Interviewer: The target is small ribosomal subunit protein bS6 from an unclassified Zixibacteria organism: MRKYESTYILDPSLEANTIEERITKFNSTIISNGGNIIKLDRWGVRNLAYPIAGKSQGFYVLTLFEGKKETLVELERAYRLDEQVLRHLTIVLEKKQLKVLEKARESAPQA

The starting design is a 70-residue minibinder: QELYAEIAKEIKKEEKGGRASAEELLLKYYAFLSPEEKAEFLAVYGDKKNKEAAERELREILRKIKERLQ

This is the structural model for those sequences.
């Protein structure tokens, strides 16, 4: 089991319930493939200084999760197959990154 | 605070070596970026259609990070 930070950008024109369905879908993919959700941050709509597919805004979601290689593989596949996902990036968190994230959480307000 | 100052020193040291691109540095230190910096980077990361514009944006993001961390 390893910890991951995954950030993805959804089409900002989606209705709120459609956004929540996508978040649920990706969280379920993590859980169904041996993972656990540690933290979910909805960063919301943000301006894109660098447009994506002609869009100047995107809806950002950050998910901190624990899982296996298969958890990561299936999540990445789910992102690639979803046309509403404009961008995504998942990184593995090692000991040093986890210490930094713990300190940042303590000093930063929660959304 | 002091941790981010150390990260800024590491970024400047690797940049002085001239071998790491802005993309490589931002990806290497991604976990340490603020939410706003992560958002800016992710919007441009992996764009292969306009590599020159993407590289310019990545360098600008890196420049802003270095200024913030000073």
């Amino acid at each position: 089991m390893r910890k991951y930070e995954s950030t993805y950008i959804l089409d900002p024109s989606l209705e709120a319930n459609t956004i929540e369905e996508r978040i649920t879908k990706f969280n379920s993919t993590i859980i169904s493939n041996g993972g656990n959700i540690i933290k979910l941050d909805r960063w919301g709509v943000r301006n894109l200084a660098y447009p994506i597919a002609g869009k100047s805004q995107g809806f950002y979601v950050l998910t901190l999760f624990e899982g296996k290689k298969e958890t990561l593989v299936e999540l990445e596949r789910a992102y690639r197959l979803d046309e509403q996902v404009l961008r995504h990036l998942t990184i593995v968190l090692e000991k040093k990154q986890l210490k930094v994230l713990e300190k940042a959480r303590e000093s930063a307000p929660q959304a | 605070q002091e941790l981010y100052a150390e990260i800024a020193k590491e970024i400047k040291k690797e940049e002085k070596g001239g071998r790491a691109s802005a993309e490589e540095l931002l990806l290497k230190y991604y976990a340490f970026l603020s939410p706003e910096e992560k958002a800016e980077f992710l919007a441009v990361y992996g764009d292969k259609k306009n590599k020159e514009a993407a590289e310019r944006e990545l360098r600008e993001i890196l420049r802003k990070i270095k200024e913030r961390l000073q």

Where does it sit?

Designer: Mainly across the target's strands, including Thr7, Trp43, Tyr60 and Leu89, reaching loop residue Tyr50 and the helix bearing Val100. All structures and binding effects here come from calculation, not experiment. Each design is compared with the reference, the best so far.

Interviewer: What does p.Tyr30Trp + p.Pro35Leu do?

Designer: Predicted affinity is lower. In binder helix 2, the larger Trp30 hydrogen-bonds to target Glu5 instead of Thr7. Leu35, in helix 3, keeps proline's contact with target Trp43. The displaced bond may matter, but neither mutation is isolated.

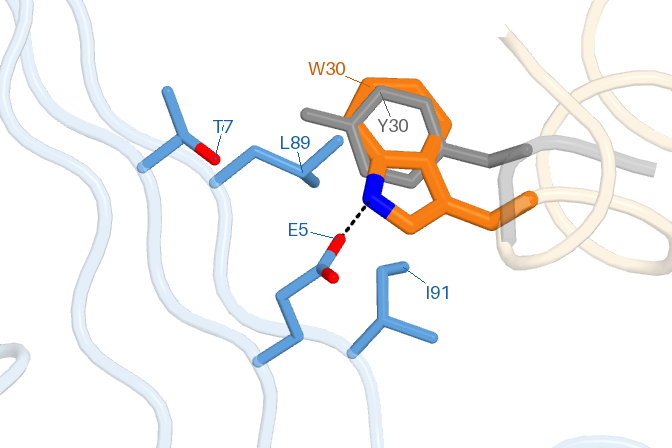
Position 30 with p.Tyr30Trp near target Glu5, Thr7, Leu89 and Ile91, with the old side chain gray, the new orange and the target blue. These views use one predicted model apiece and draw its polar contacts as dashes; some don't hold up in repeat predictions, and the text doesn't count them.

Interviewer: And p.Pro35Arg + p.Ala54Val?

Designer: A predicted gain, giving a new reference. Binder Arg35 still lies against target Trp43 and adds a salt bridge to Asp41, a plausible benefit. Val54, in helix 4, touches target Tyr50 as alanine does and may contribute too.

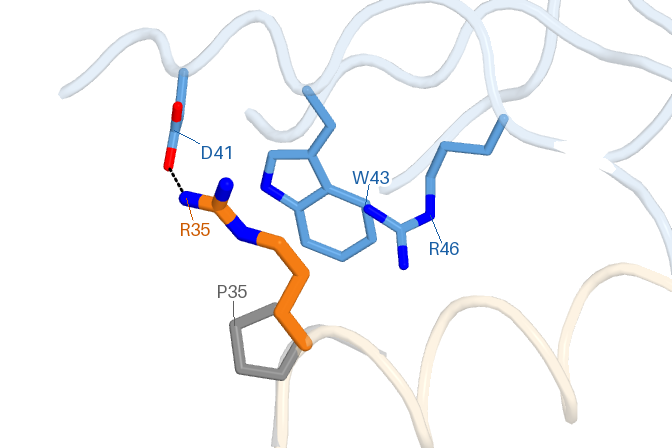
p.Pro35Arg beside target Asp41, Trp43 and Arg46.

Interviewer: What about p.Ala39Leu?

Designer: It underperforms in silico. This helix 3 residue keeps its contacts with target Arg46 and Tyr60 and now reaches Trp43, but binder Leu42 loses target Ile9, Arg87 and His88. The extra bulk probably shifts the helix.

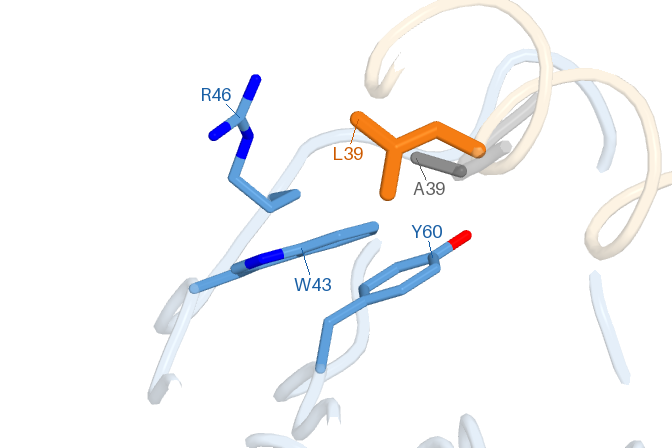
p.Ala39Leu with target Trp43, Arg46 and Tyr60.

Interviewer: How does p.Ala43Pro fare?

Designer: It is predicted to be beneficial and becomes the reference. Alanine only grazes the target, whereas proline packs against its Ile9 and Ile52, with a backbone hydrogen bond to Arg87. Proline often disrupts helices, but here its ring seems to fill a hydrophobic hollow, outweighing salt bridges lost elsewhere.

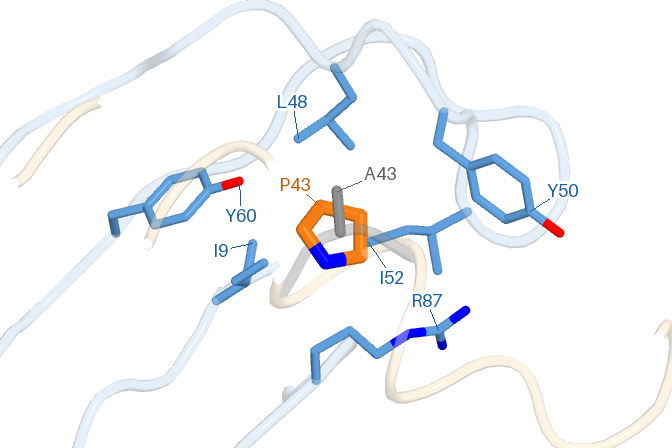
p.Ala43Pro among target Ile9, Leu48, Tyr50, Ile52, Tyr60 and Arg87.

Interviewer: What happens with p.Tyr30Gly + p.Gly46Ser?

Designer: A large predicted loss. No reliable binding arrangement emerges, so new contacts can't be read. Glycine removes the ring that rests on target Leu89 and Ile91 and the hydroxyl that bonds to Thr7. That seems likelier to matter than replacing binder Gly46, which merely brushes target Arg87.

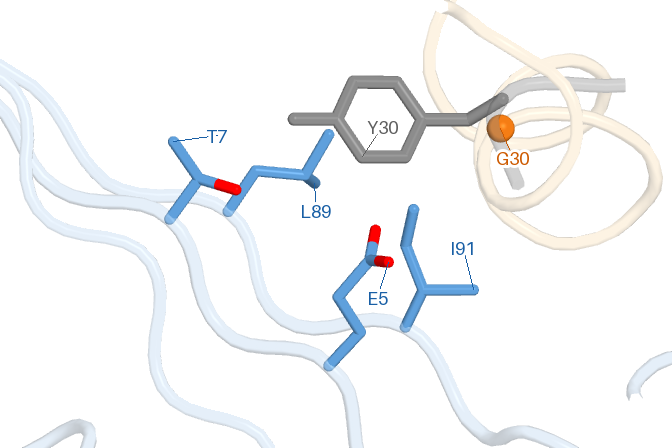
p.Tyr30Gly with target Glu5, Thr7, Leu89 and Ile91.

Interviewer: And p.Asp47Trp + p.Glu57Trp?

Designer: Predicted affinity is lower. Binder loop residue 47 still touches target Tyr50 but loses its hydrogen bond, while residue 57 in helix 4 moves from Tyr50 to target Ala49. Big rings may fit poorly around that tyrosine.

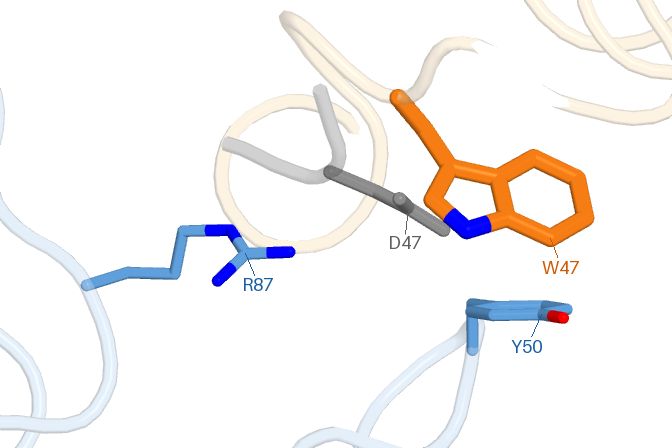
p.Asp47Trp near target Tyr50 and Arg87.

Interviewer: What of p.Asp47Gln + p.Ala53Ser?

Designer: It is predicted to be neutral. Binder Gln47 keeps the packing on target Tyr50 without the hydrogen bond, and Ser53 loses alanine's faint contact. Either that bond is dispensable or new helix 1 contacts compensate.

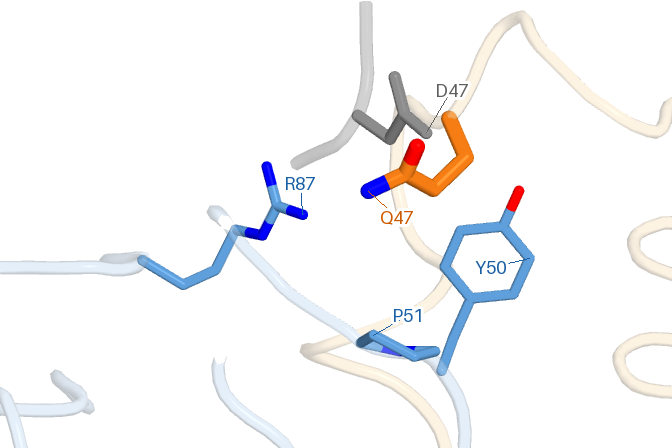
p.Asp47Gln beside target Tyr50, Pro51 and Arg87.

Interviewer: How about p.Leu3Ala + p.Ala53Lys + p.Leu58Met?

Designer: This outperforms in silico and is the new reference. In helix 4, Lys53 lies against target Tyr50, which alanine hardly reaches, while residue 58 stays off the interface. In helix 1, Ala3 largely gives up target Val100, but binder Tyr4 gains target Ala104. Binder Tyr45 also meets target Leu89. Credit can't be divided.

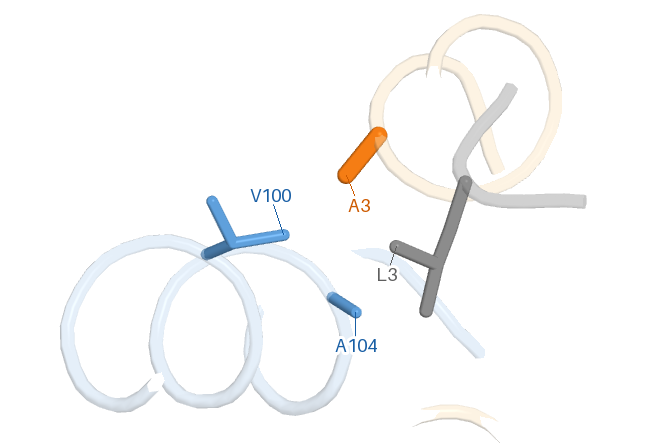
p.Leu3Ala near target Val100 and Ala104.

Interviewer: And p.Ala31Val + p.Lys49Arg?

Designer: Predicted affinity is essentially unchanged, so the reference stays. Val31 in helix 2 turns glancing contacts into packing on target Leu93, Gln97 and Leu101, to no evident benefit. Binder loop residue 49 has no lasting contact either way.

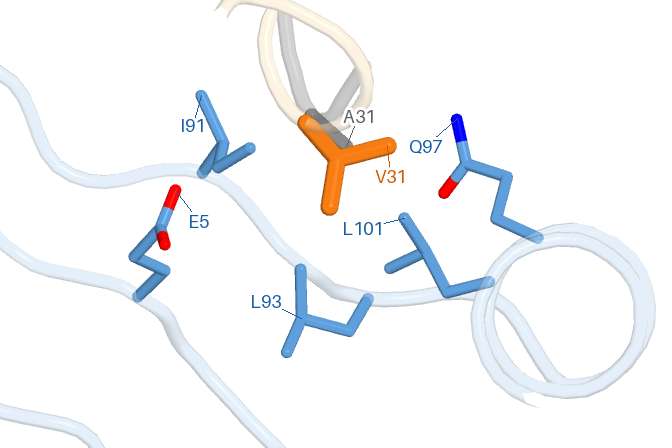
p.Ala31Val with target Glu5, Ile91, Leu93, Gln97 and Leu101.

Interviewer: What does p.Lys49Arg + p.Asn50Asp give?

Designer: A predicted loss. Both binder loop residues approach the target: Arg49 hydrogen-bonds to its Pro51 backbone, and Asp50 skims its Tyr50. But binder Ala39, Leu42 and Glu57 each lose packing, perhaps because the loop pulls them out of position.

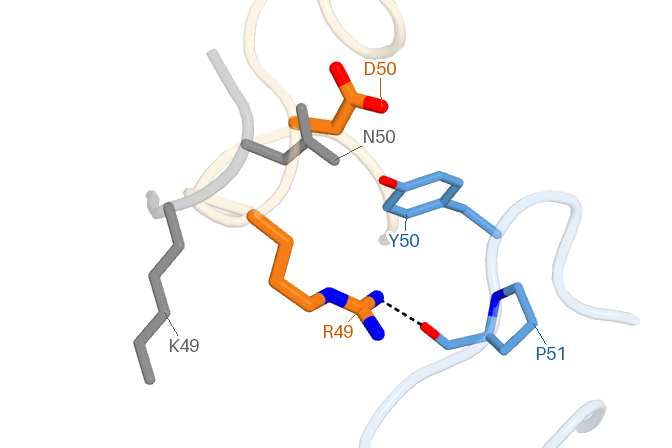
p.Lys49Arg + p.Asn50Asp beside target Tyr50 and Pro51.

Interviewer: And p.Arg35Phe + p.Pro43Ala + p.Lys53Ala?

Designer: Predicted affinity is far lower. Binder Phe35 keeps target Trp43 but cannot form the salt bridge to Asp41. Ala43 loses proline's snug fit, and Ala53 scarcely reaches target Tyr50. The earlier single mutation suggests that losing proline accounts for part of this.

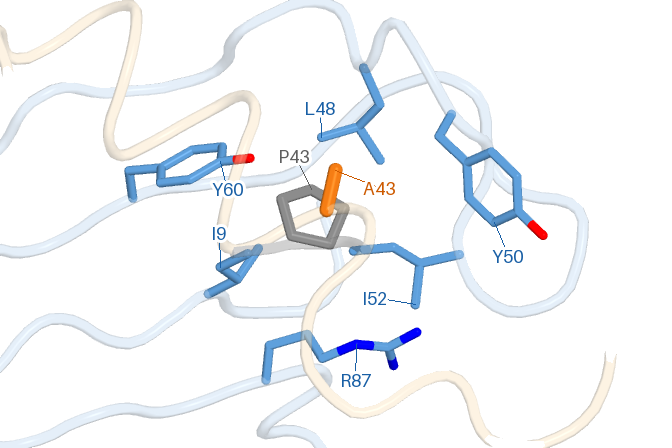
p.Pro43Ala among target Ile9, Leu48, Tyr50, Ile52, Tyr60 and Arg87.

Interviewer: What about p.Ala39Gln + p.Lys53His?

Designer: It is predicted to be deleterious. Binder Gln39 adds hydrogen bonds to target Arg46 and the Asn47 backbone, and His53 still touches target Tyr50. However, binder Arg35 now sits near target Arg46, a possible repulsion, and binder Glu57 leaves Tyr50.

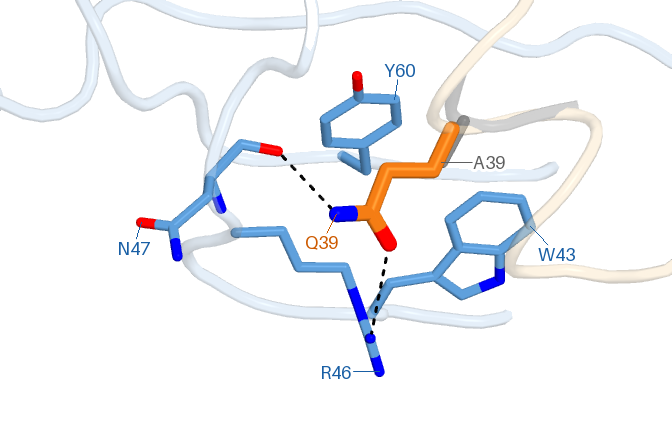
p.Ala39Gln with target Trp43, Arg46, Asn47 and Tyr60.

Interviewer: How does p.Tyr30Val + p.Ala39Asp do?

Designer: It underperforms badly in silico. Binder Val30 retains target Leu89 and Ile91 but cannot bond to Thr7. Binder Asp39 gains a salt bridge to target Arg46 yet loses Tyr60, and binder Pro43 leaves target Ile9. Either mutation could be unseating the binder.

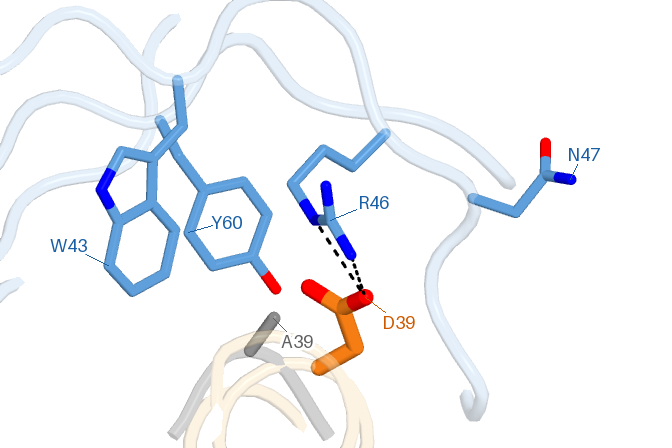
p.Ala39Asp with target Trp43, Arg46, Asn47 and Tyr60.

Interviewer: And p.Ala39Trp + p.Asp47Ile?

Designer: A predicted loss. Binder Trp39 keeps alanine's contacts, but binder Leu42 and Pro43 both leave target Ile9, again suggesting crowding. Ile47 touches target Tyr50 without aspartate's hydrogen bond.

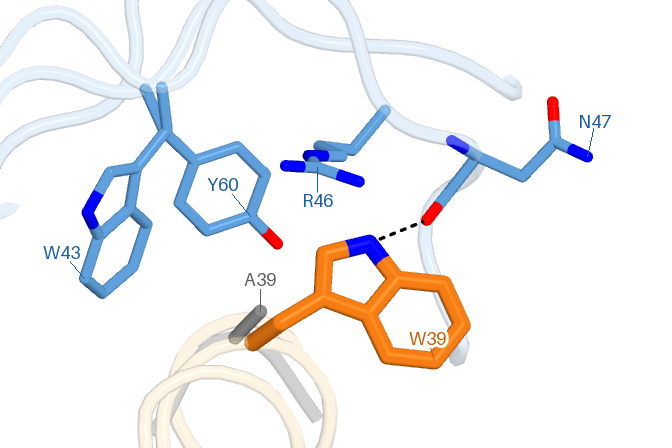
p.Ala39Trp with target Trp43, Arg46, Asn47 and Tyr60.

Interviewer: What comes of p.Gln1Asp + p.Tyr30Leu?

Designer: Predicted affinity is much lower. The binder's first residue only shifts a faint contact from target Ser107 to Lys103. Leu30 preserves the hydrophobic packing but lacks tyrosine's aromatic ring and its bond to target Thr7, which looks the likelier cause.

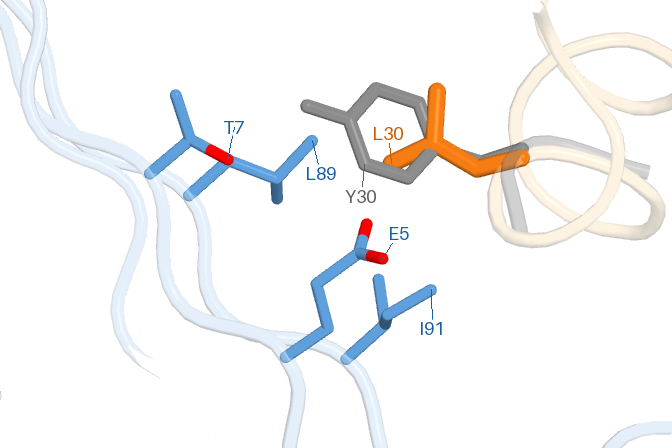
p.Tyr30Leu near target Glu5, Thr7, Leu89 and Ile91.

Interviewer: And p.Gln1Ser + p.Lys49Arg?

Designer: A predicted gain, and it becomes the reference. Binder Ser1 grazes target Ala104 as well as Ser107, and Arg49, like lysine, makes no lasting contact. The contacts don't explain this result.

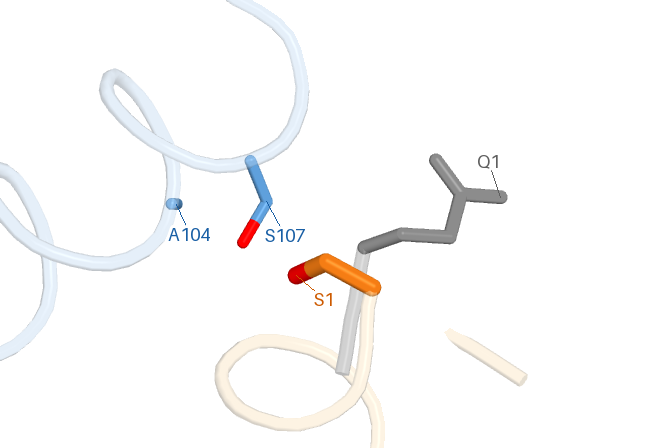
p.Gln1Ser near target Ala104 and Ser107.

Interviewer: What about p.Lys13Arg + p.Ala20Lys + p.Ala31Val?

Designer: It is predicted to be neutral and isn't kept. Binder residues 13, in helix 1, and 20, in a loop, remain off the interface. Val31 again settles against target Leu93, Gln97 and Leu101 without apparent reward.

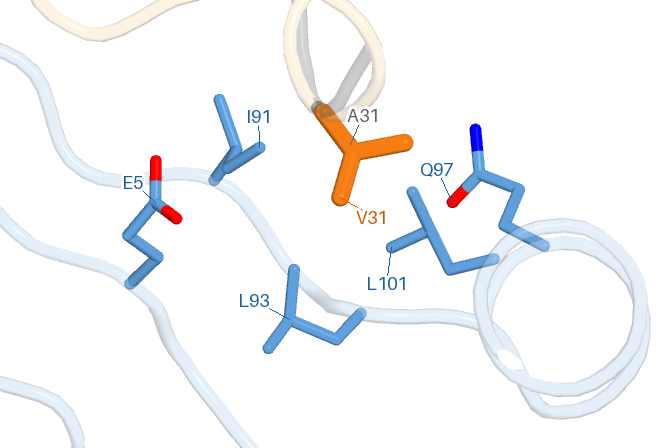
p.Ala31Val with target Glu5, Ile91, Leu93, Gln97 and Leu101.

Interviewer: Which design is best overall?

Designer: The one carrying p.Gln1Ser + p.Leu3Ala + p.Pro35Arg + p.Ala43Pro + p.Lys49Arg + p.Ala53Lys + p.Ala54Val + p.Leu58Met. Its interface is confidently modelled, and its predicted affinity is far higher than the starting design's.

Its sequence is: SEAYAEIAKEIKKEEKGGRASAEELLLKYYAFLSREEKAEFLPVYGDKRNKEKVEREMREILRKIKERLQ

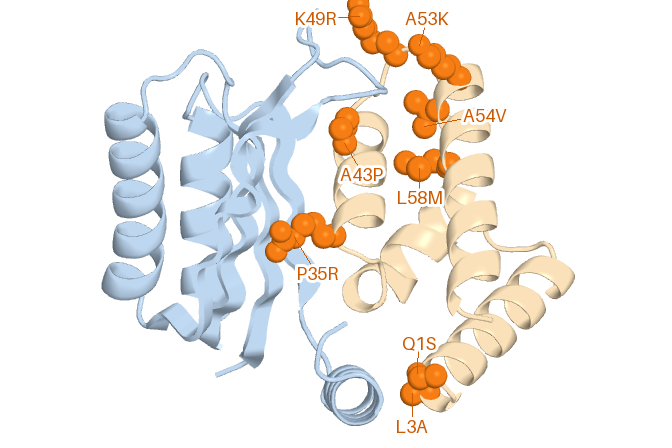
The final complex, with the target pale blue, the binder pale orange and side chains that differ from the start as orange spheres.

Interviewer: So what does this target want from a binder?

Designer: The predictions favor tyrosine at binder position 30, covering target Leu89 and Ile91 while bonding to Thr7. In helix 3, they favor small Ala39 against target Tyr60, with hydrophobic Leu42 and Pro43 seated on target Ile9. Binder Arg35 and Lys38 flank target Trp43 and pair with its Asp41 and Glu5, respectively.

At the edges, the best design surrounds target Tyr50 with Val44, Asp47, Lys53 and Glu57, and meets the target helix with Tyr4, Ile7 and Phe32.

The predictions argue against replacing binder Tyr30, enlarging Ala39 or putting tryptophans at both 47 and 57, though most of that evidence comes from combined mutations. Added contacts seem to offer little when they unsettle the central packing.